Scientist: What surface does this nanobody cover on the MalT-like TPR region domain-containing protein from Tumebacillus avium?

The target sequence is: MRSNKTASVRKVNYSEALVYASKRGNTELTMILLENLILEAEVQLSLREWGQARNKARLLLQRLPDPKHVYAGRAHRILGFVDFQKHKPKRGLQHFEKALVIFDQHDLFDLYRDVTLHLSHHLAEQGQYEEAFQRLIDLDDKLVKSLIRRGVVVFSKKFIAE

The starting nanobody is: QVQLQESGGGLVQAGGSLRVSCAASGRIDDGYVMAWFRQAPGKEREFLAAMKYNGKTAYGDSVRGRFTISRDYAKNSVDLQLDGLRPEDTAVYYCAAVLSAVIRRNPEDYDYWGQGTQVTVSS

Predicted structure:
Amino acid sequence: MRSNKTASVRKVNYSEALVYASKRGNTELTMILLENLILEAEVQLSLREWGQARNKARLLLQRLPDPKHVYAGRAHRILGFVDFQKHKPKRGLQHFEKALVIFDQHDLFDLYRDVTLHLSHHLAEQGQYEEAFQRLIDLDDKLVKSLIRRGVVVFSKKFIAE
Amino acid sequence: QVQLQESGGGLVQAGGSLRVSCAASGRIDDGYVMAWFRQAPGKEREFLAAMKYNGKTAYGDSVRGRFTISRDYAKNSVDLQLDGLRPEDTAVYYCAAVLSAVIRRNPEDYDYWGQGTQVTVSS
Repeated sequence: MRSNKTASVRKVNYSEALVYASKRGNTELTMILLENLILEAEVQLSLREWGQARNKARLLLQRLPDPKHVYAGRAHRILGFVDFQKHKPKRGLQHFEKALVIFDQHDLFDLYRDVTLHLSHHLAEQGQYEEAFQRLIDLDDKLVKSLIRRGVVVFSKKFIAE
Repeated sequence: QVQLQESGGGLVQAGGSLRVSCAASGRIDDGYVMAWFRQAPGKEREFLAAMKYNGKTAYGDSVRGRFTISRDYAKNSVDLQLDGLRPEDTAVYYCAAVLSAVIRRNPEDYDYWGQGTQVTVSS
């Protein structure tokens, strides 16, 4: 990681700021800091700044009160990507699973699809073709259920298999 | 870390019923697939049933219509009701868990296992 290689603007020390908010019991400030933290981590991921993105995702998971919150899903997504880049596929798959569960529970189809496609790609790279295929089948089923929930498509219960 | 403990096994006559229960420690309702397998002597573990965190279920072909998986949220347990038991159902019944957004049928996909509970069906 290269620190201070660009002309710097004053940067937020999220760890210190989160401690400050916690000591004052300021839940609103805590959630604002966590939102900024995850947004910055996602930018760092897109810029391939793996160490910085990972550190911010880990800090978020440490400080986030609700481990089922959407921010936790987004943090696990980041950690999964970084783990695959660092050649840790087993840990990366586990993070993607946690992200998928959270996105499923929040009915966040677009995020679920994004992670599923990357997970399936990595499974196929490891020779796990049957599992990769099963994940895509699950994604297709989830798409249909999402469209029904949005009122775009109406299905008879007789056509929806359990 | 998840720890699983099966209970409810025993001896039952053919045609009878039995309920096996899998108590779990930790937060397995946060994304775990819970499954039941069985293993008869000299055979591989056989998939019986699974339940996702959202309640979706799947059953093995050999037990469809006879076994029913259910969840007890108060006890943090997943139970398997075994109906119409036959001597061929005699086996050690295992509970398993894995963090997964989809149901898994292969025993190799499961990270956590109980010690098993013996079910014996007499003629």

Colleague: A mostly helical patch, where the target's nonpolar Leu100 and Val101 lie among charged residues such as Glu97, Asp104, Glu131, Arg135 and Asp138. Numbering runs sequentially along each chain, without an antibody scheme. All the structures and binding effects here are computed predictions, not experimental measurements.

Scientist: In the binder's CDR3, Ser100 only grazes target Glu97, Val101 and Arg135. What does S100K do?

Colleague: Predicted binding is improved, and this mutant becomes the running best. Lys100 rests against target Glu97, though near the positive Arg135. Binder Arg104 trades packing on target Glu131 for Gln134 and gains a salt bridge to Asp138. Lysine probably suits this largely acidic neighbourhood.

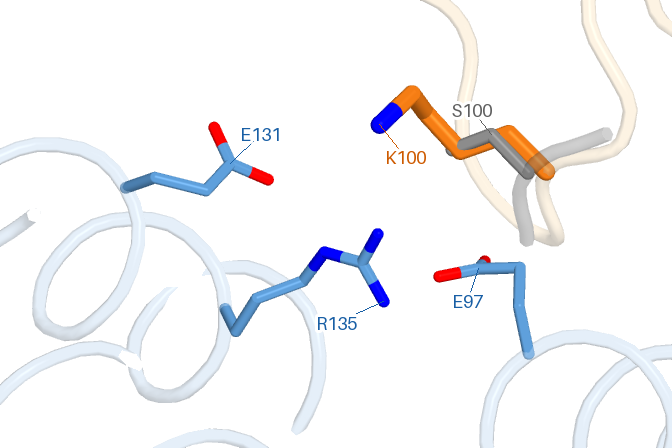
S100K is shown with the old side chain gray, the new one orange, and target Glu97, Glu131 and Arg135 blue. Each close-up shows one of several predicted models, with close polar atoms joined by dashes; the discussion ignores those that don't recur across predictions.

Scientist: And Y53M+A101L? Tyr53 in CDR2 contacts target Val101, Asp104 and Gln105, hydrogen-bonding to Asp104. Ala101 in CDR3 sits against target Leu100 and Tyr112, with a backbone hydrogen bond to Glu97.

Colleague: That gives a large predicted loss. No reliable bound arrangement emerges, and either mutation could be responsible.

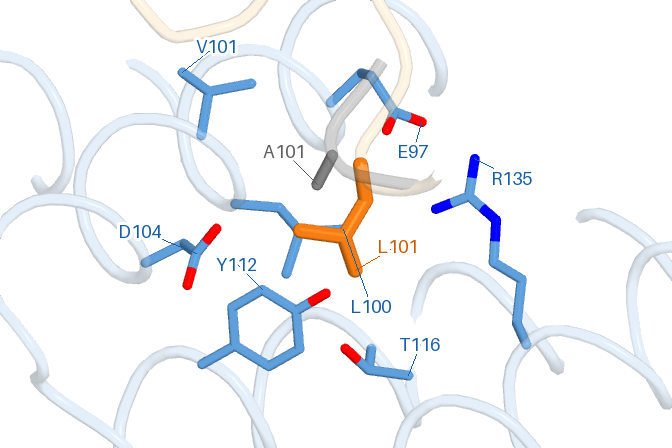
A101L is overlaid on the earlier pose, near target Glu97, Leu100 and Tyr112.

Scientist: What about A101W alone, replacing that alanine beside target Leu100 and Tyr112?

Colleague: Predicted binding is sharply reduced. The nanobody cannot be placed with confidence, perhaps because there is too little room for an indole ring.

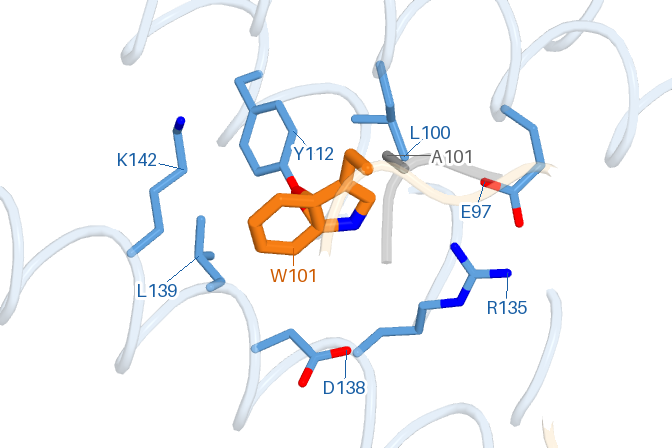
A101W appears with target Glu97, Leu100, Tyr112 and Arg135.

Scientist: Asp29 in CDR1 just brushes target Lys68. How does D29N fare?

Colleague: Predicted binding is essentially unchanged, so Asp29 stays. Asn29 makes a backbone hydrogen bond to target Gln105, apparently with little net benefit.

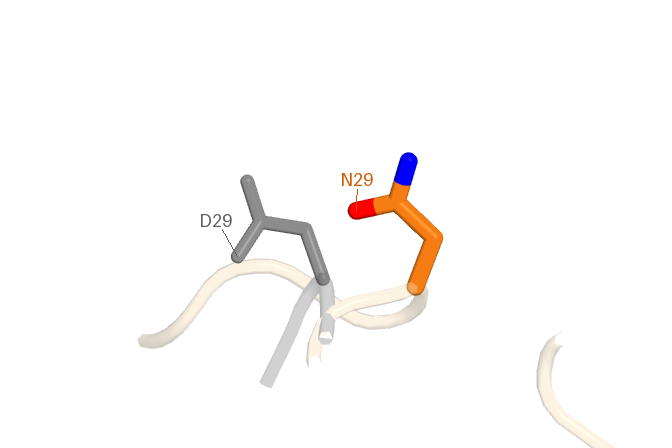
D29N is shown with the old binder overlaid on the new pose and no target residue close enough to draw.

Scientist: Suppose binder Ala101, against target Leu100 and Tyr112, takes a branched side chain through A101I?

Colleague: Predicted binding is reduced. Isoleucine keeps alanine's contacts and adds target Val101 and Asp104, while binder Leu99 reaches target Gln94. However, binder Lys52 loses its salt bridge to target Asp104, and binder Val102 leaves target Asp138. The added bulk seems to disturb its neighbours.

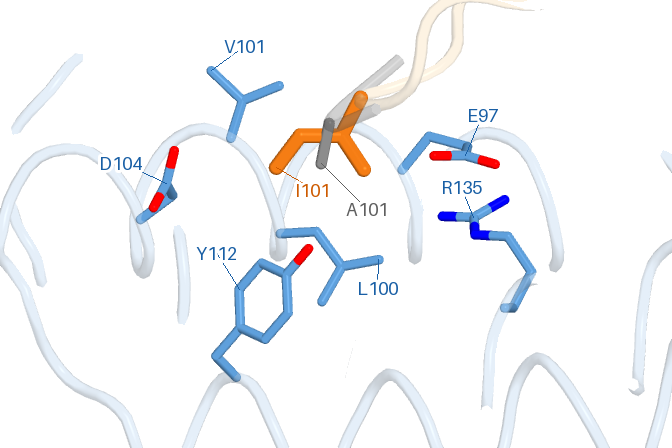
A101I is drawn among target Glu97, Leu100, Val101, Asp104 and Tyr112.

Scientist: G31E+A101R changes the same alanine along with Gly31 in CDR1, which lightly touches target Val101 and Gln105. What happens?

Colleague: There is a large predicted loss, with no dependable pose. Arginine may crowd the alanine's site, but its effect cannot be separated from the glutamate's.

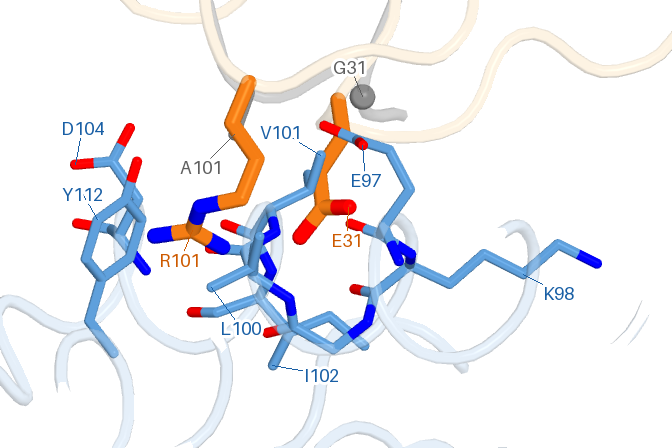
G31E+A101R is overlaid on the earlier pose, near target Glu97, Leu100, Val101 and Asp104.

Scientist: Binder Lys100 lies against target Glu97 and near Arg135. What if K100E reverses its charge?

Colleague: Predicted binding is greatly reduced, and no convincing complex forms in the model. Repulsion from target Glu97 and Glu131 plausibly outweighs any attraction to Arg135.

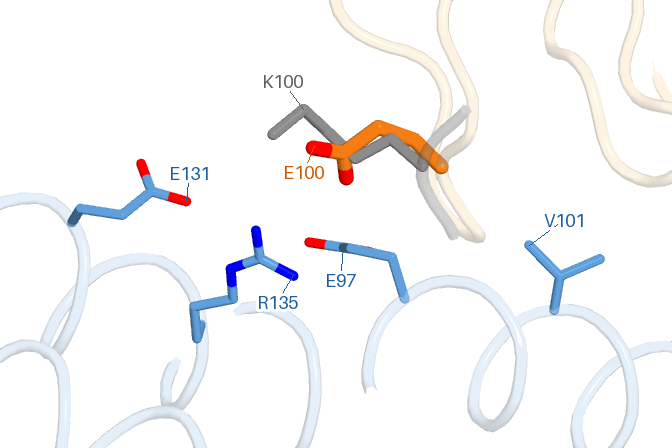
K100E is shown beside target Glu97, Glu131 and Arg135.

Scientist: Leu99 in CDR3 leans on target Glu97 and Lys98. What comes of L99A?

Colleague: A large predicted loss. Ala99 hardly reaches target Glu97, although binder Arg104 regains packing against target Glu131. Leucine probably covers the hydrocarbon stems of the two charged residues in a way a methyl group cannot.

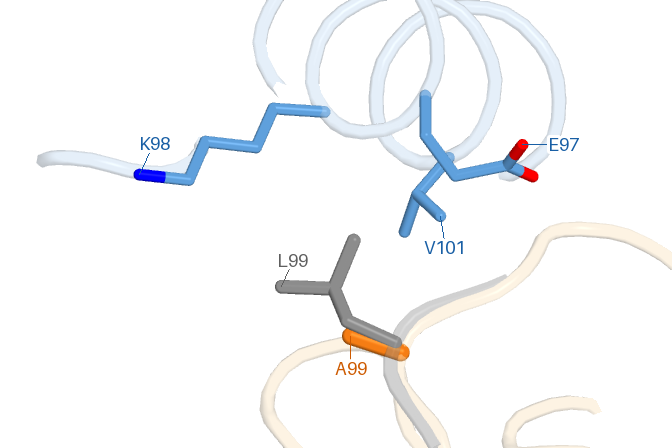
L99A appears with target Glu97, Lys98 and Val101.

Scientist: L99Y+E108S replaces that same leucine, plus Glu108 in CDR3, which has no consistent target contact. How does it compare?

Colleague: It brings a predicted gain, and both mutations join S100K in the running best. Tyr99 covers target Glu97 and Lys98 and extends to Val101, while Ser108 also lacks a steady contact. The broader ring is the likelier cause, though neither mutation is tested alone.

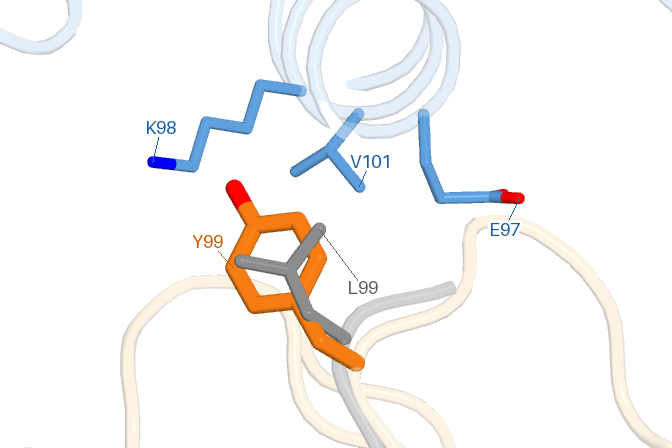
L99Y is drawn beside target Glu97, Lys98 and Val101.

Scientist: What about Y53T+K100E? Binder Tyr53 hydrogen-bonds to target Asp104, and binder Lys100 meets target Glu97.

Colleague: Predicted binding is strongly reduced, leaving the pose uncertain. K100E is damaging by itself in the earlier mutant, so this says little about threonine.

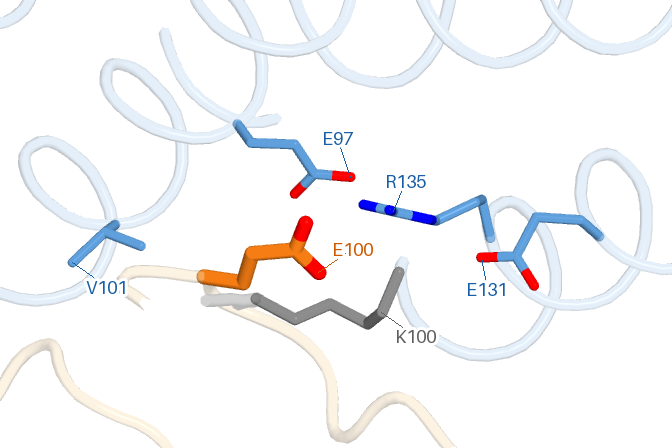
The K100E mutation is shown near target Glu97, Val101, Glu131 and Arg135.

Scientist: Binder Ala101 now touches target Leu100 and Val101, still with its backbone bond to Glu97. What does A101G do?

Colleague: The predicted loss is large, and no trustworthy pose remains. Glycine removes the methyl group and may loosen the loop. Since larger residues also fare worse, alanine appears to be a close fit.

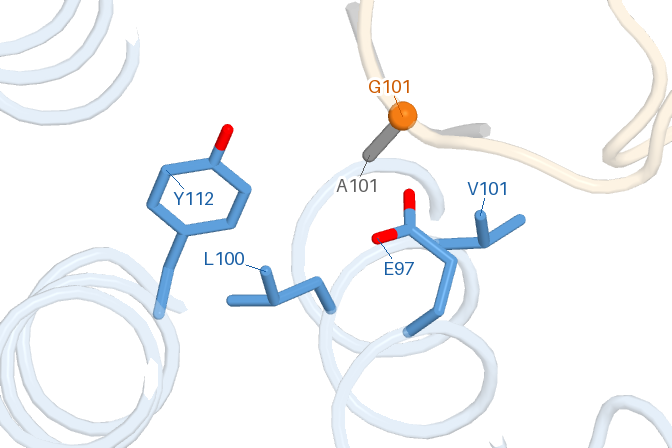
A101G appears among target Glu97, Leu100, Val101 and Tyr112.

Scientist: Binder Gly31 now only skims target Val101. And G31W?

Colleague: Predicted binding is reduced. Trp31 spreads across target Lys68, Val101, Ile102 and Gln105, so the contacts do not explain the loss.

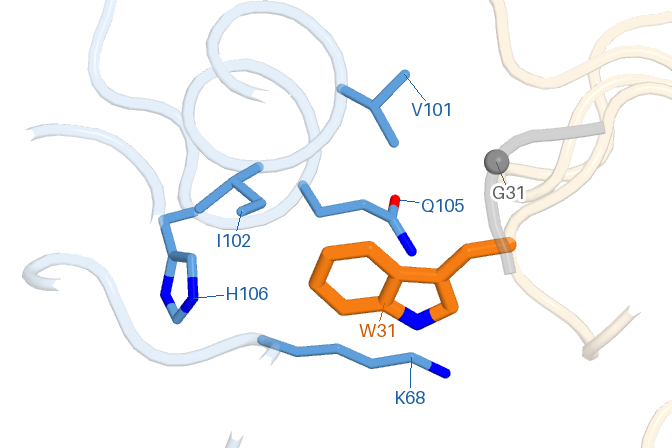
G31W is shown with target Lys68, Val101, Ile102 and Gln105.

Scientist: Y53N+K100T replaces the binder's tyrosine on target Val101, Asp104 and Gln105, and its lysine on Glu97. What follows?

Colleague: A large predicted loss. Asn53 retains only a faint touch on target Gln105. Thr100 hydrogen-bonds to target Glu97, and binder Asp30 to target Gln105, but binder Ala101 loses its backbone bond. Binder Val102 and Arg104 also stop packing against target Arg135 and Gln134, respectively. Losing the ring, the charge or both may unsettle the interface.

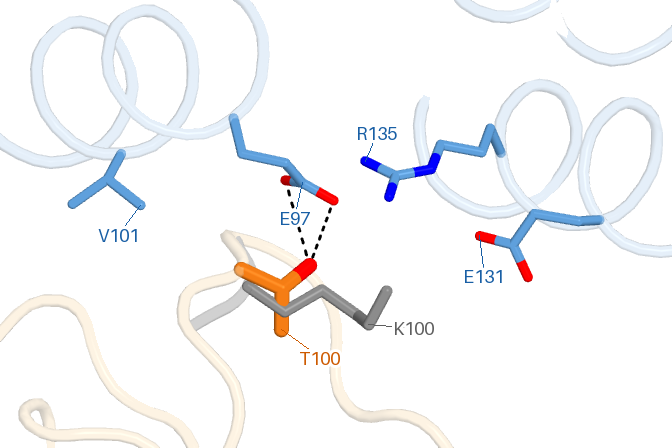
K100T is drawn with target Glu97, Glu131 and Arg135.

Scientist: How about Y53W+Y99M? Binder Tyr53 has those same contacts, and binder Tyr99 covers target Glu97, Lys98 and Val101.

Colleague: Predicted binding is much reduced. Trp53 still meets target Asp104 and Gln105 but loses Val101 and the hydrogen bond, while Met99 gives up target Glu97. Either change could matter, and hydrophobic bulk alone seems insufficient.

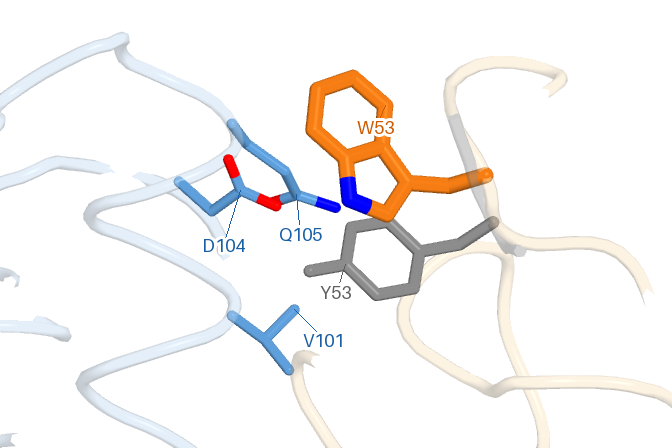
Y53W appears beside target Val101, Asp104 and Gln105.

Scientist: In CDR3, Val102 rests on target Arg135 and Asp138, while binder Arg104 forms salt bridges with target Glu131 and Asp138 and touches Gln134. What does V102A+R104L give?

Colleague: This mutant shows a large predicted loss. Ala102 keeps only target Asp138, and Leu104 contacts target Glu131 and Gln134 without any charge pairing. Binder Lys100 gains a salt bridge to target Glu131, and binder Asn106 a hydrogen bond to target Glu130. These apparently cannot replace the lost bridges and packing.

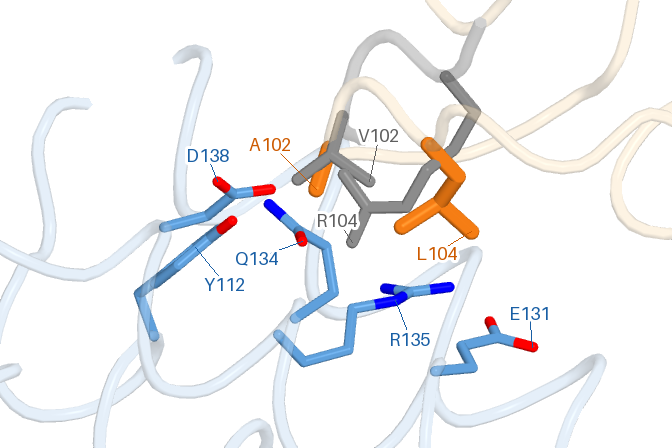
V102A+R104L is shown with target Glu131, Gln134, Arg135 and Asp138.

Scientist: And Y99N+R104K, changing the binder's ring over target Glu97, Lys98 and Val101, and that same bridging arginine?

Colleague: Predicted binding is heavily reduced. Asn99 scarcely reaches the ring's partners, Lys104 pairs with target Glu131 but not Asp138, and binder Ala101 loses its backbone bond. Arginine's broad charged tip may span the acids better, though the missing ring could also account for the result.

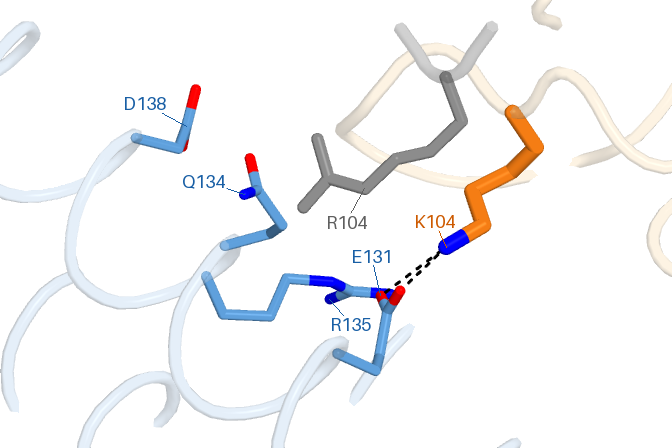
R104K is drawn near target Glu131, Gln134, Arg135 and Asp138.

Scientist: Lys52 in CDR2 forms a salt bridge with target Asp104. What is the effect of K52Y?

Colleague: A large predicted loss results. Tyr52 finds no lasting target contact. Binder Asp30 gains a hydrogen bond to target Gln105, but binder Ala101 and Arg104 lose their packing on target Val101 and Gln134, respectively. The salt bridge probably helps anchor the loops.

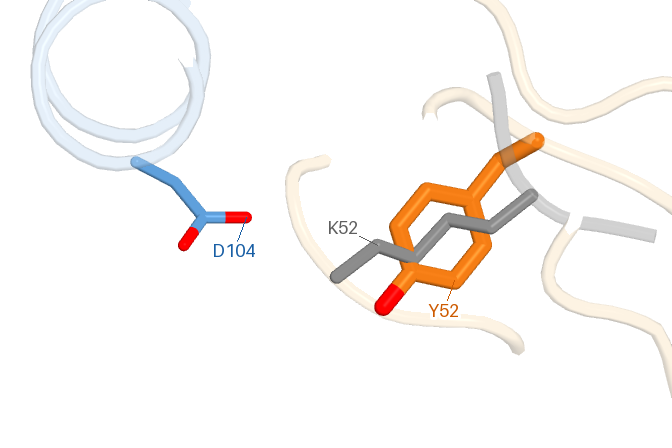
K52Y appears beside target Asp104.

Scientist: Which design is best overall?

Colleague: The one carrying L99Y+S100K+E108S. Its predicted binding is greatly improved over the start, and its interface is modelled with confidence.

Its sequence is: QVQLQESGGGLVQAGGSLRVSCAASGRIDDGYVMAWFRQAPGKEREFLAAMKYNGKTAYGDSVRGRFTISRDYAKNSVDLQLDGLRPEDTAVYYCAAVYKAVIRRNPSDYDYWGQGTQVTVSS

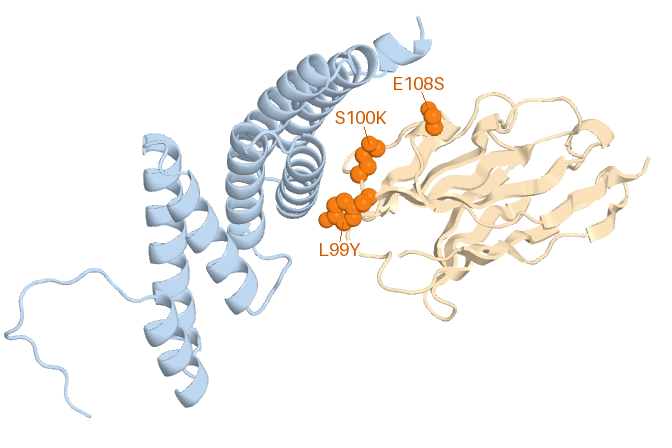
The whole final complex shows the target in pale blue and the binder in pale orange, with the side chains of L99Y+S100K+E108S as orange spheres.

Scientist: So what does this target want from a binder?

Colleague: The predictions favor close packing around target Leu100 and Val101, with positive side chains facing the surrounding acids. In the binder's CDR2, that means Lys52 for the salt bridge to target Asp104, and Tyr53 for ring packing and a hydrogen bond to the same acid.

In CDR3, they favor a large side chain such as tyrosine at 99, lysine at 100 beside target Glu97, and alanine at 101. Binder Val102 supplies nonpolar packing and binder Arg104 links target Glu131 and Asp138, although the evidence for these, as for Tyr53, comes from paired mutations.

On the binder, the predictions argue against removing the charge at 52, shrinking 99, placing an acid at 100, or making 101 either larger or smaller. Extra contact alone is a poor guide: tryptophan at 31 and isoleucine at 101 both touch more of the target, yet both reduce predicted binding.